Q: The target is late expression factor 2 from Lymantria dispar multicapsid nuclear polyhedrosis virus.

Target sequence: MTSSSCPRASLNYRPAMKASDVDPDAEYAVPLEHFDVEVSPYTVFERGGTCVRVSGRRLACLLRNGSRGESAPAPAAAAASAGQPGRKRSCKNVCFKGATSRRELERTLTARVNLPPCMTGLLRQFEIRNRGDRYRKRFVFNCYLINTTTCTACDRRCFVNAAAVLYERDEKCVREMMSLLRREDCYKPPNCSKMSQESLCFKSGACRGTNPLCNF

Starting minibinder: GPNVELWTLAEVERTMRRAERILRDLAQFIENVEEDIADSGNGGSPEDRALLAHLQQSYRDVKSFYERLFREQARQRAQ

A: Every structure and effect described here is a computed prediction, not a measurement.

Q: What does F29Y/E35S do?

A: The modelled interface improves slightly, and this mutant becomes the incumbent. Binder Tyr29 still lies against target Val39, Ser40 and Pro41, adding a hydrogen bond to the Val39 backbone. Binder position 35 trades a salt bridge with target Lys172 for a hydrogen bond to Arg131. Either mutation could be responsible.

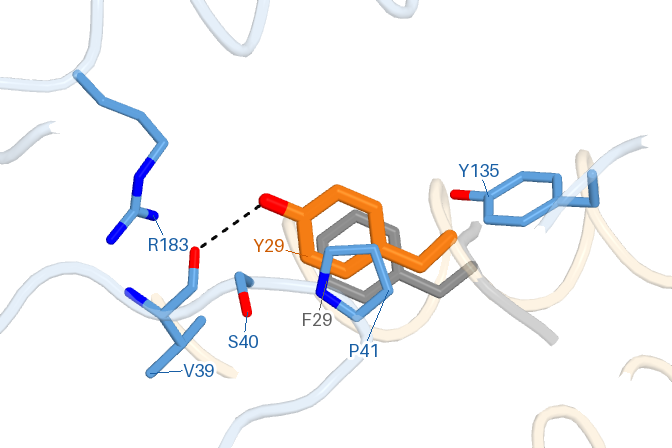
F29Y beside target Val39, Ser40 and Pro41, with the old side chain gray, the new one orange and target residues blue. Here and below, any dashes link polar atoms that lie close in one sampled model; the description keeps to bonds found in a majority of the models.

Q: How about S35E/D48E?

A: It performs about the same, so the incumbent stays. Binder Glu35 forms salt bridges with target Arg131 and Lys172. Glu48, on the binder's second helix, keeps a negative charge near target Asp133, and binder Asn32 loses its hydrogen bond to target Glu176. Gains and losses may cancel.

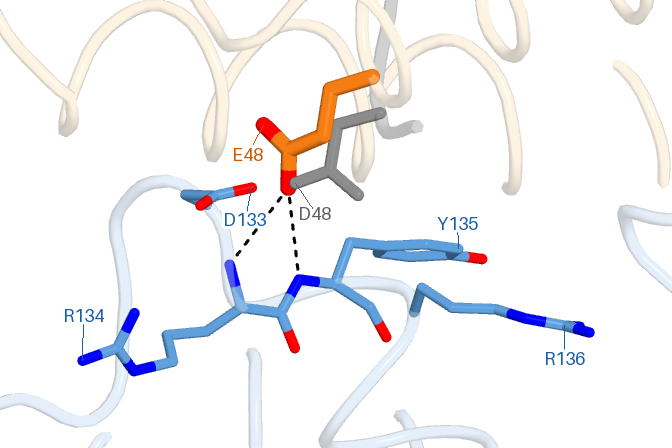
D48E beside target Asp133, Arg134, Tyr135 and Arg136.

Q: And N32F/D36E, on the first helix?

A: This mutant outperforms the incumbent in silico and replaces it. Binder Phe32 gives up asparagine's hydrogen bond to target Glu176 but spreads its ring across Tyr135, Arg175, Glu176 and Ser179. Binder Glu36 keeps aspartate's hydrogen bonds to the target backbone from Gly132 to Tyr135 and its salt bridge with Arg138. Broader packing around a preserved anchor may explain the gain.

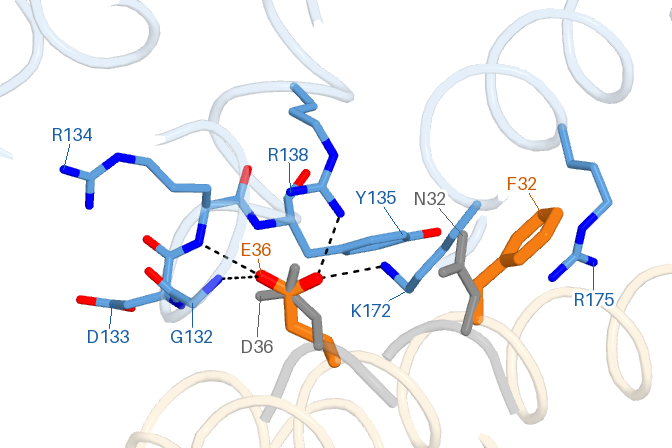
N32F/D36E with target Gly132 to Tyr135, Arg138, Lys172 and Arg175.

Q: What happens with Y29F/A38R?

A: The prediction hardly moves, and neither mutation is kept. Binder Phe29 loses the hydrogen bonds to target Val39 and Arg183 but retains its ring contacts, suggesting the hydroxyl is dispensable. Like the alanine before it, binder Arg38 finds no lasting partner on the target.

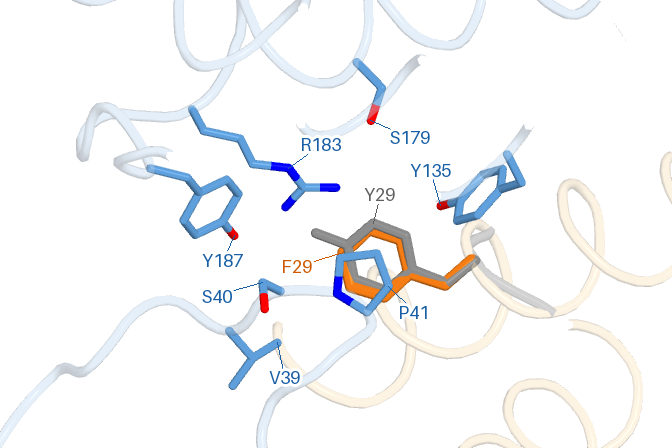
Y29F near target Val39, Pro41 and Arg183.

Q: What about A19V/Y29F?

A: The modelled interface deteriorates, so the incumbent holds. Binder position 29 sheds the same hydrogen bonds, while position 19, previously clear of the target, now grazes its Leu32. Binder Thr15 loses contact with that leucine. The branched valine may fit this helix poorly, though it is not tested alone.

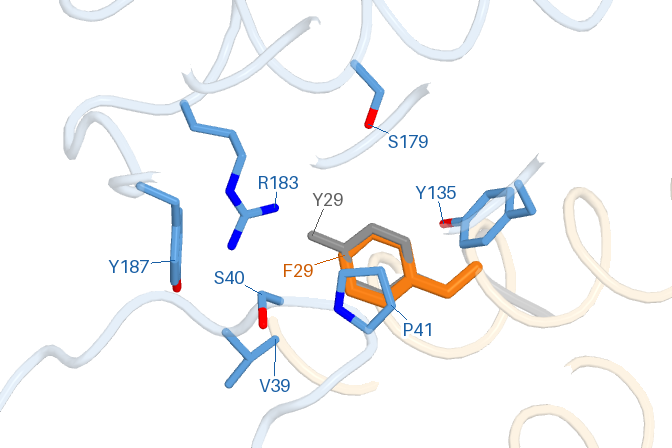
Y29F with target Val39, Ser40, Pro41 and Arg183.

Q: How does F32Q/E36Y fare?

A: It comes out roughly level and is not adopted. The binder shifts: its Gln32 only brushes target Val160, and its Tyr36 leaves the Gly132 loop for target Glu171, Lys172 and Arg175. The contacts don't explain why losing the old anchor costs so little.

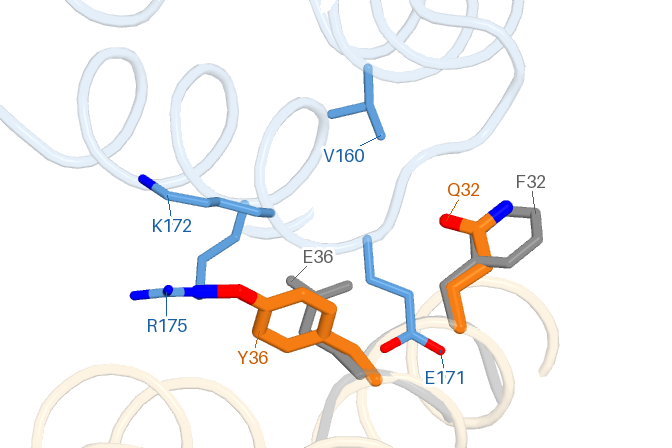
F32Q/E36Y near target Val160, Glu171, Lys172 and Arg175, with the old binder laid onto the new pose.

Q: And Y29F/F65Y?

A: No appreciable change is predicted, and the incumbent remains. Binder Tyr65 covers target Leu32, Gly49 and Thr50 just as phenylalanine does, with no new hydrogen bond to the target. Binder Phe29 again holds its patch without a hydroxyl.

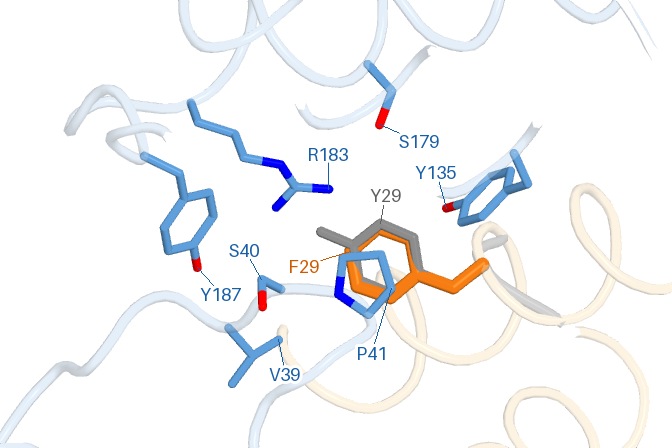
Y29F alongside target Val39, Ser40 and Pro41.

Q: What comes of Q28M/S35E?

A: The pair is expected to help and is carried forward. Binder Met28 rests against target Ser179, replacing glutamine's hydrogen bonds to Ser179 and Arg182. Binder Glu35 stays against target Lys172 and adds a salt bridge with Arg175. An acid plausibly suits these basic neighbours, but S35E also appears in an earlier neutral pair, so it cannot take the credit alone.

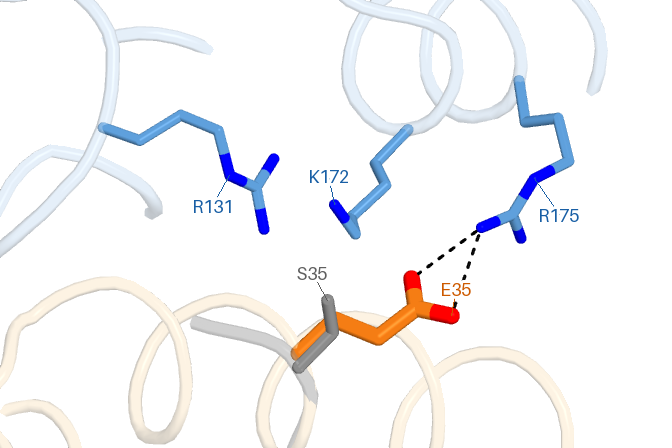
S35E among target Arg131, Lys172 and Arg175.

Q: What does S45Y/L51E do?

A: The result is essentially unchanged, and so is the incumbent. Tyr45, in the binder's loop, still touches target Asp133 and also reaches Arg129 and Gly132. Binder Glu51 swaps leucine's packing against target Tyr42 and Tyr135 for a salt bridge with Arg136. The new contacts may merely offset the lost hydrophobic ones.

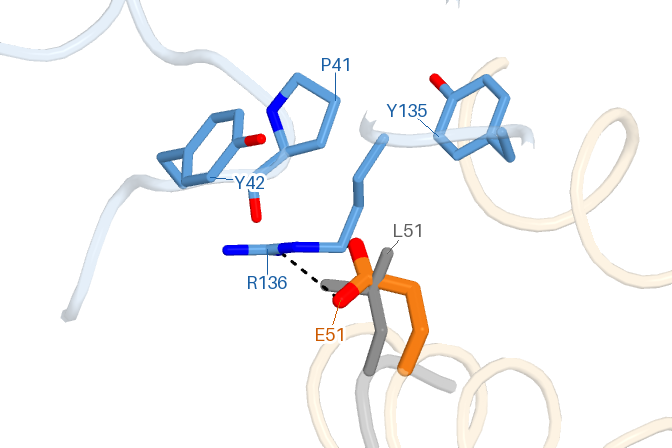
L51E with target Pro41, Tyr42, Tyr135 and Arg136.

Q: How about M28Q/Y29F?

A: It underperforms in silico and is set aside. Binder Gln28 replaces methionine's packing with hydrogen bonds to target Ser179 and Arg183, while binder Phe29 loses tyrosine's. Binder Glu36 also loses backbone bonds to target Gly132 and Arg134. Since Y29F is tolerated in some other pairs, this hints that methionine suits position 28.

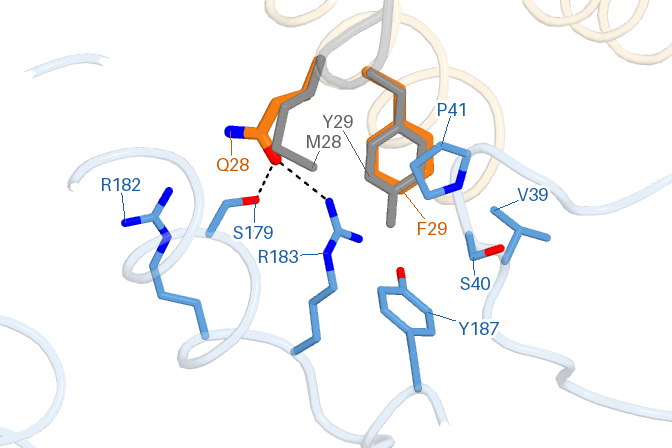
M28Q/Y29F near target Val39, Pro41, Ser179 and Arg183.

Q: And Y29F/F70K?

A: Here the modelled interface improves, giving a new incumbent. Binder Phe29 stays on target Val39, Ser40 and Pro41 without tyrosine's hydrogen bonds. Neither phenylalanine nor lysine at binder position 70, on the second helix, consistently touches the target, so the contacts leave this gain unexplained.

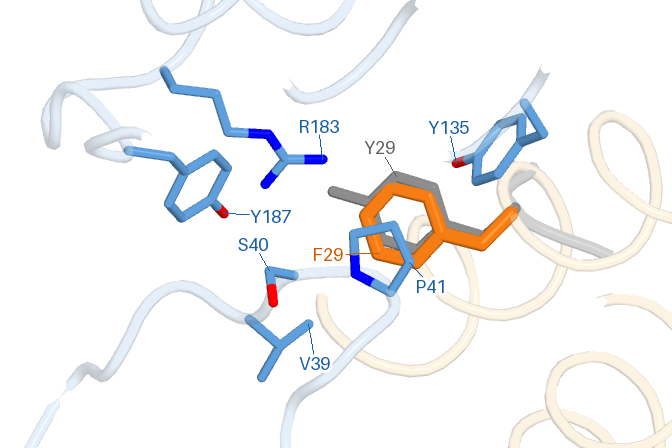
Y29F beside target Val39, Ser40, Pro41 and Tyr135.

Q: What happens with R18W/E36W?

A: These mutations are expected to hurt and are dropped. Binder Trp18 lies along target Glu33 to Asp36 but lacks arginine's hydrogen bonds to the Leu32 and Glu33 backbone. The pose moves, and binder Trp36 meets target Arg175 and Ser179, forfeiting glutamate's backbone bonds and salt bridges. Bulk apparently fails to replace the polar contacts at one or both sites.

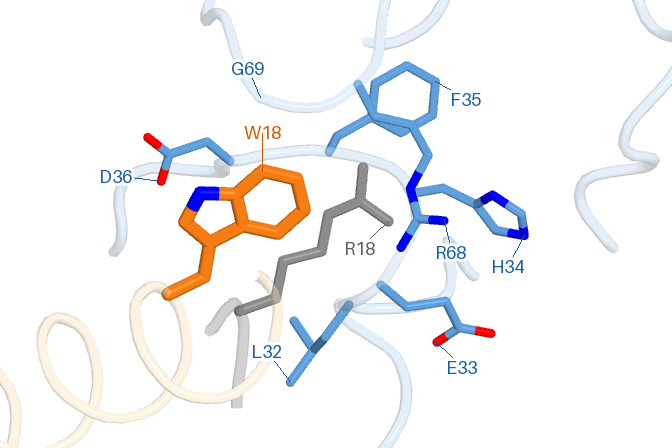
R18W with target Leu32 to Asp36, Arg68 and Gly69.

Q: How does S45R/D48R fare?

A: The modelled interface deteriorates, leaving the incumbent in place. Both positions leave target Asp133 as the binder repositions. Its Arg45 touches target Thr100, and its Arg48 lands near target Arg169, exchanging one like-charge pairing for another. The loss of binder Asp25's salt bridge with target Arg183 may add to the cost.

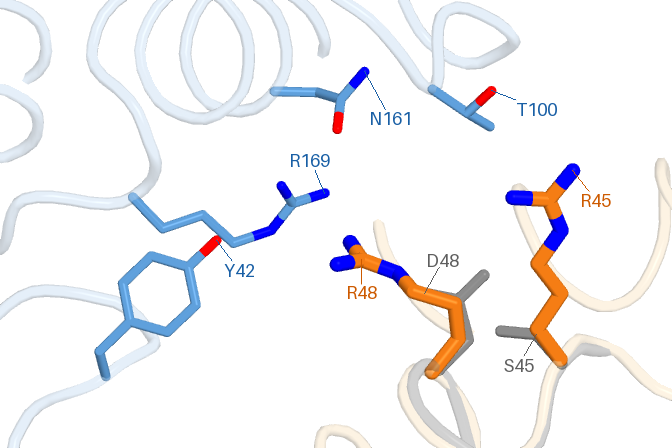
S45R/D48R near target Thr100 and Arg169, with the old binder laid onto the new pose.

Q: What about D48Y/D61S?

A: It underperforms by a wide margin in silico and is not kept. Binder Tyr48 removes the like charge beside target Asp133 and hydrogen-bonds to the backbone from there to Arg136. Binder Ser61 only skims target Gly48 and Gly49, whereas aspartate sits against Gly48. Binder Glu31 also loses its salt bridge with target Arg175, but the contacts don't account for so large a decline.

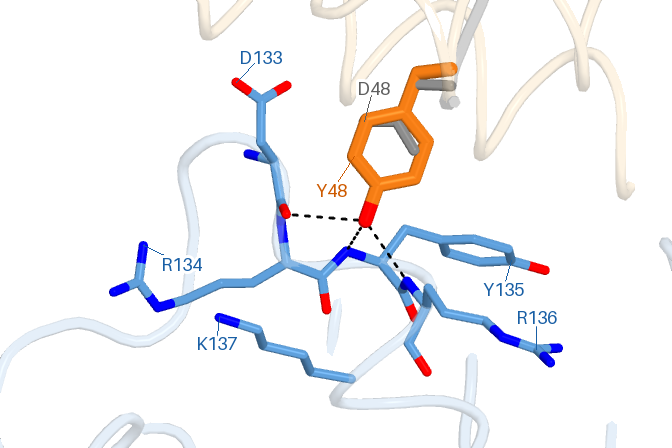
D48Y alongside target Asp133 to Lys137.

Q: Which design comes out best overall?

A: The incumbent reached with Y29F/F70K, which far outperforms the start in silico and has a confidently predicted interface. Its net mutations are Q28M/N32F/D36E/F70K, since positions 29 and 35 return to their starting residues.

Final sequence: GPNVELWTLAEVERTMRRAERILRDLAMFIEFVEEEIADSGNGGSPEDRALLAHLQQSYRDVKSFYERLKREQARQRAQ

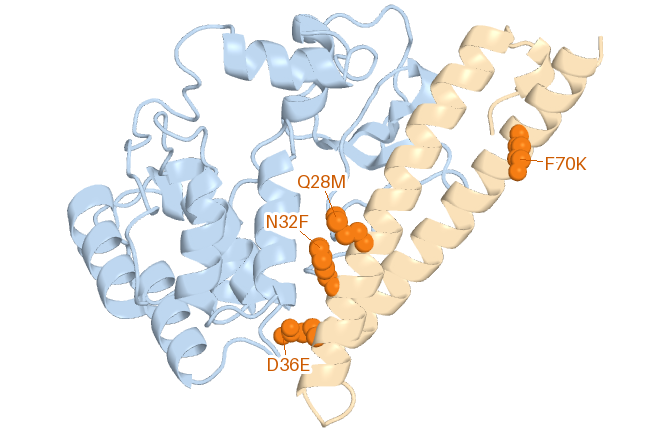
The final complex, with the target pale blue, the binder pale orange and side chains that differ from the start as orange spheres.

Q: What does this target want from a binder?

A: The predictions favor an acid at binder position 36, bonding to the target backbone from Gly132 to Tyr135 and pairing with Arg138, although F32Q/E36Y does comparably in another pose. Beside it they favor Phe32 and Met28, each introduced with a partner mutation. Binder acids at 25, 31, 35 and 39 complement target Arg183, Arg175, Lys172 and Arg131, while binder arginines at 18 and 21 engage the target's Leu32 to Asp36 stretch.

Hydrophobic binder residues at 22, 26, 29, 51, 55, 62 and 65 cover the target surface around Leu32, Val39, Pro41, Tyr42 and Phe45, with either phenylalanine or tyrosine serving at 29. The combinations to avoid in these predictions are A19V/Y29F, M28Q/Y29F, tryptophans at 18 and 36, arginines at 45 and 48, and above all D48Y/D61S, despite its added hydrogen bonds.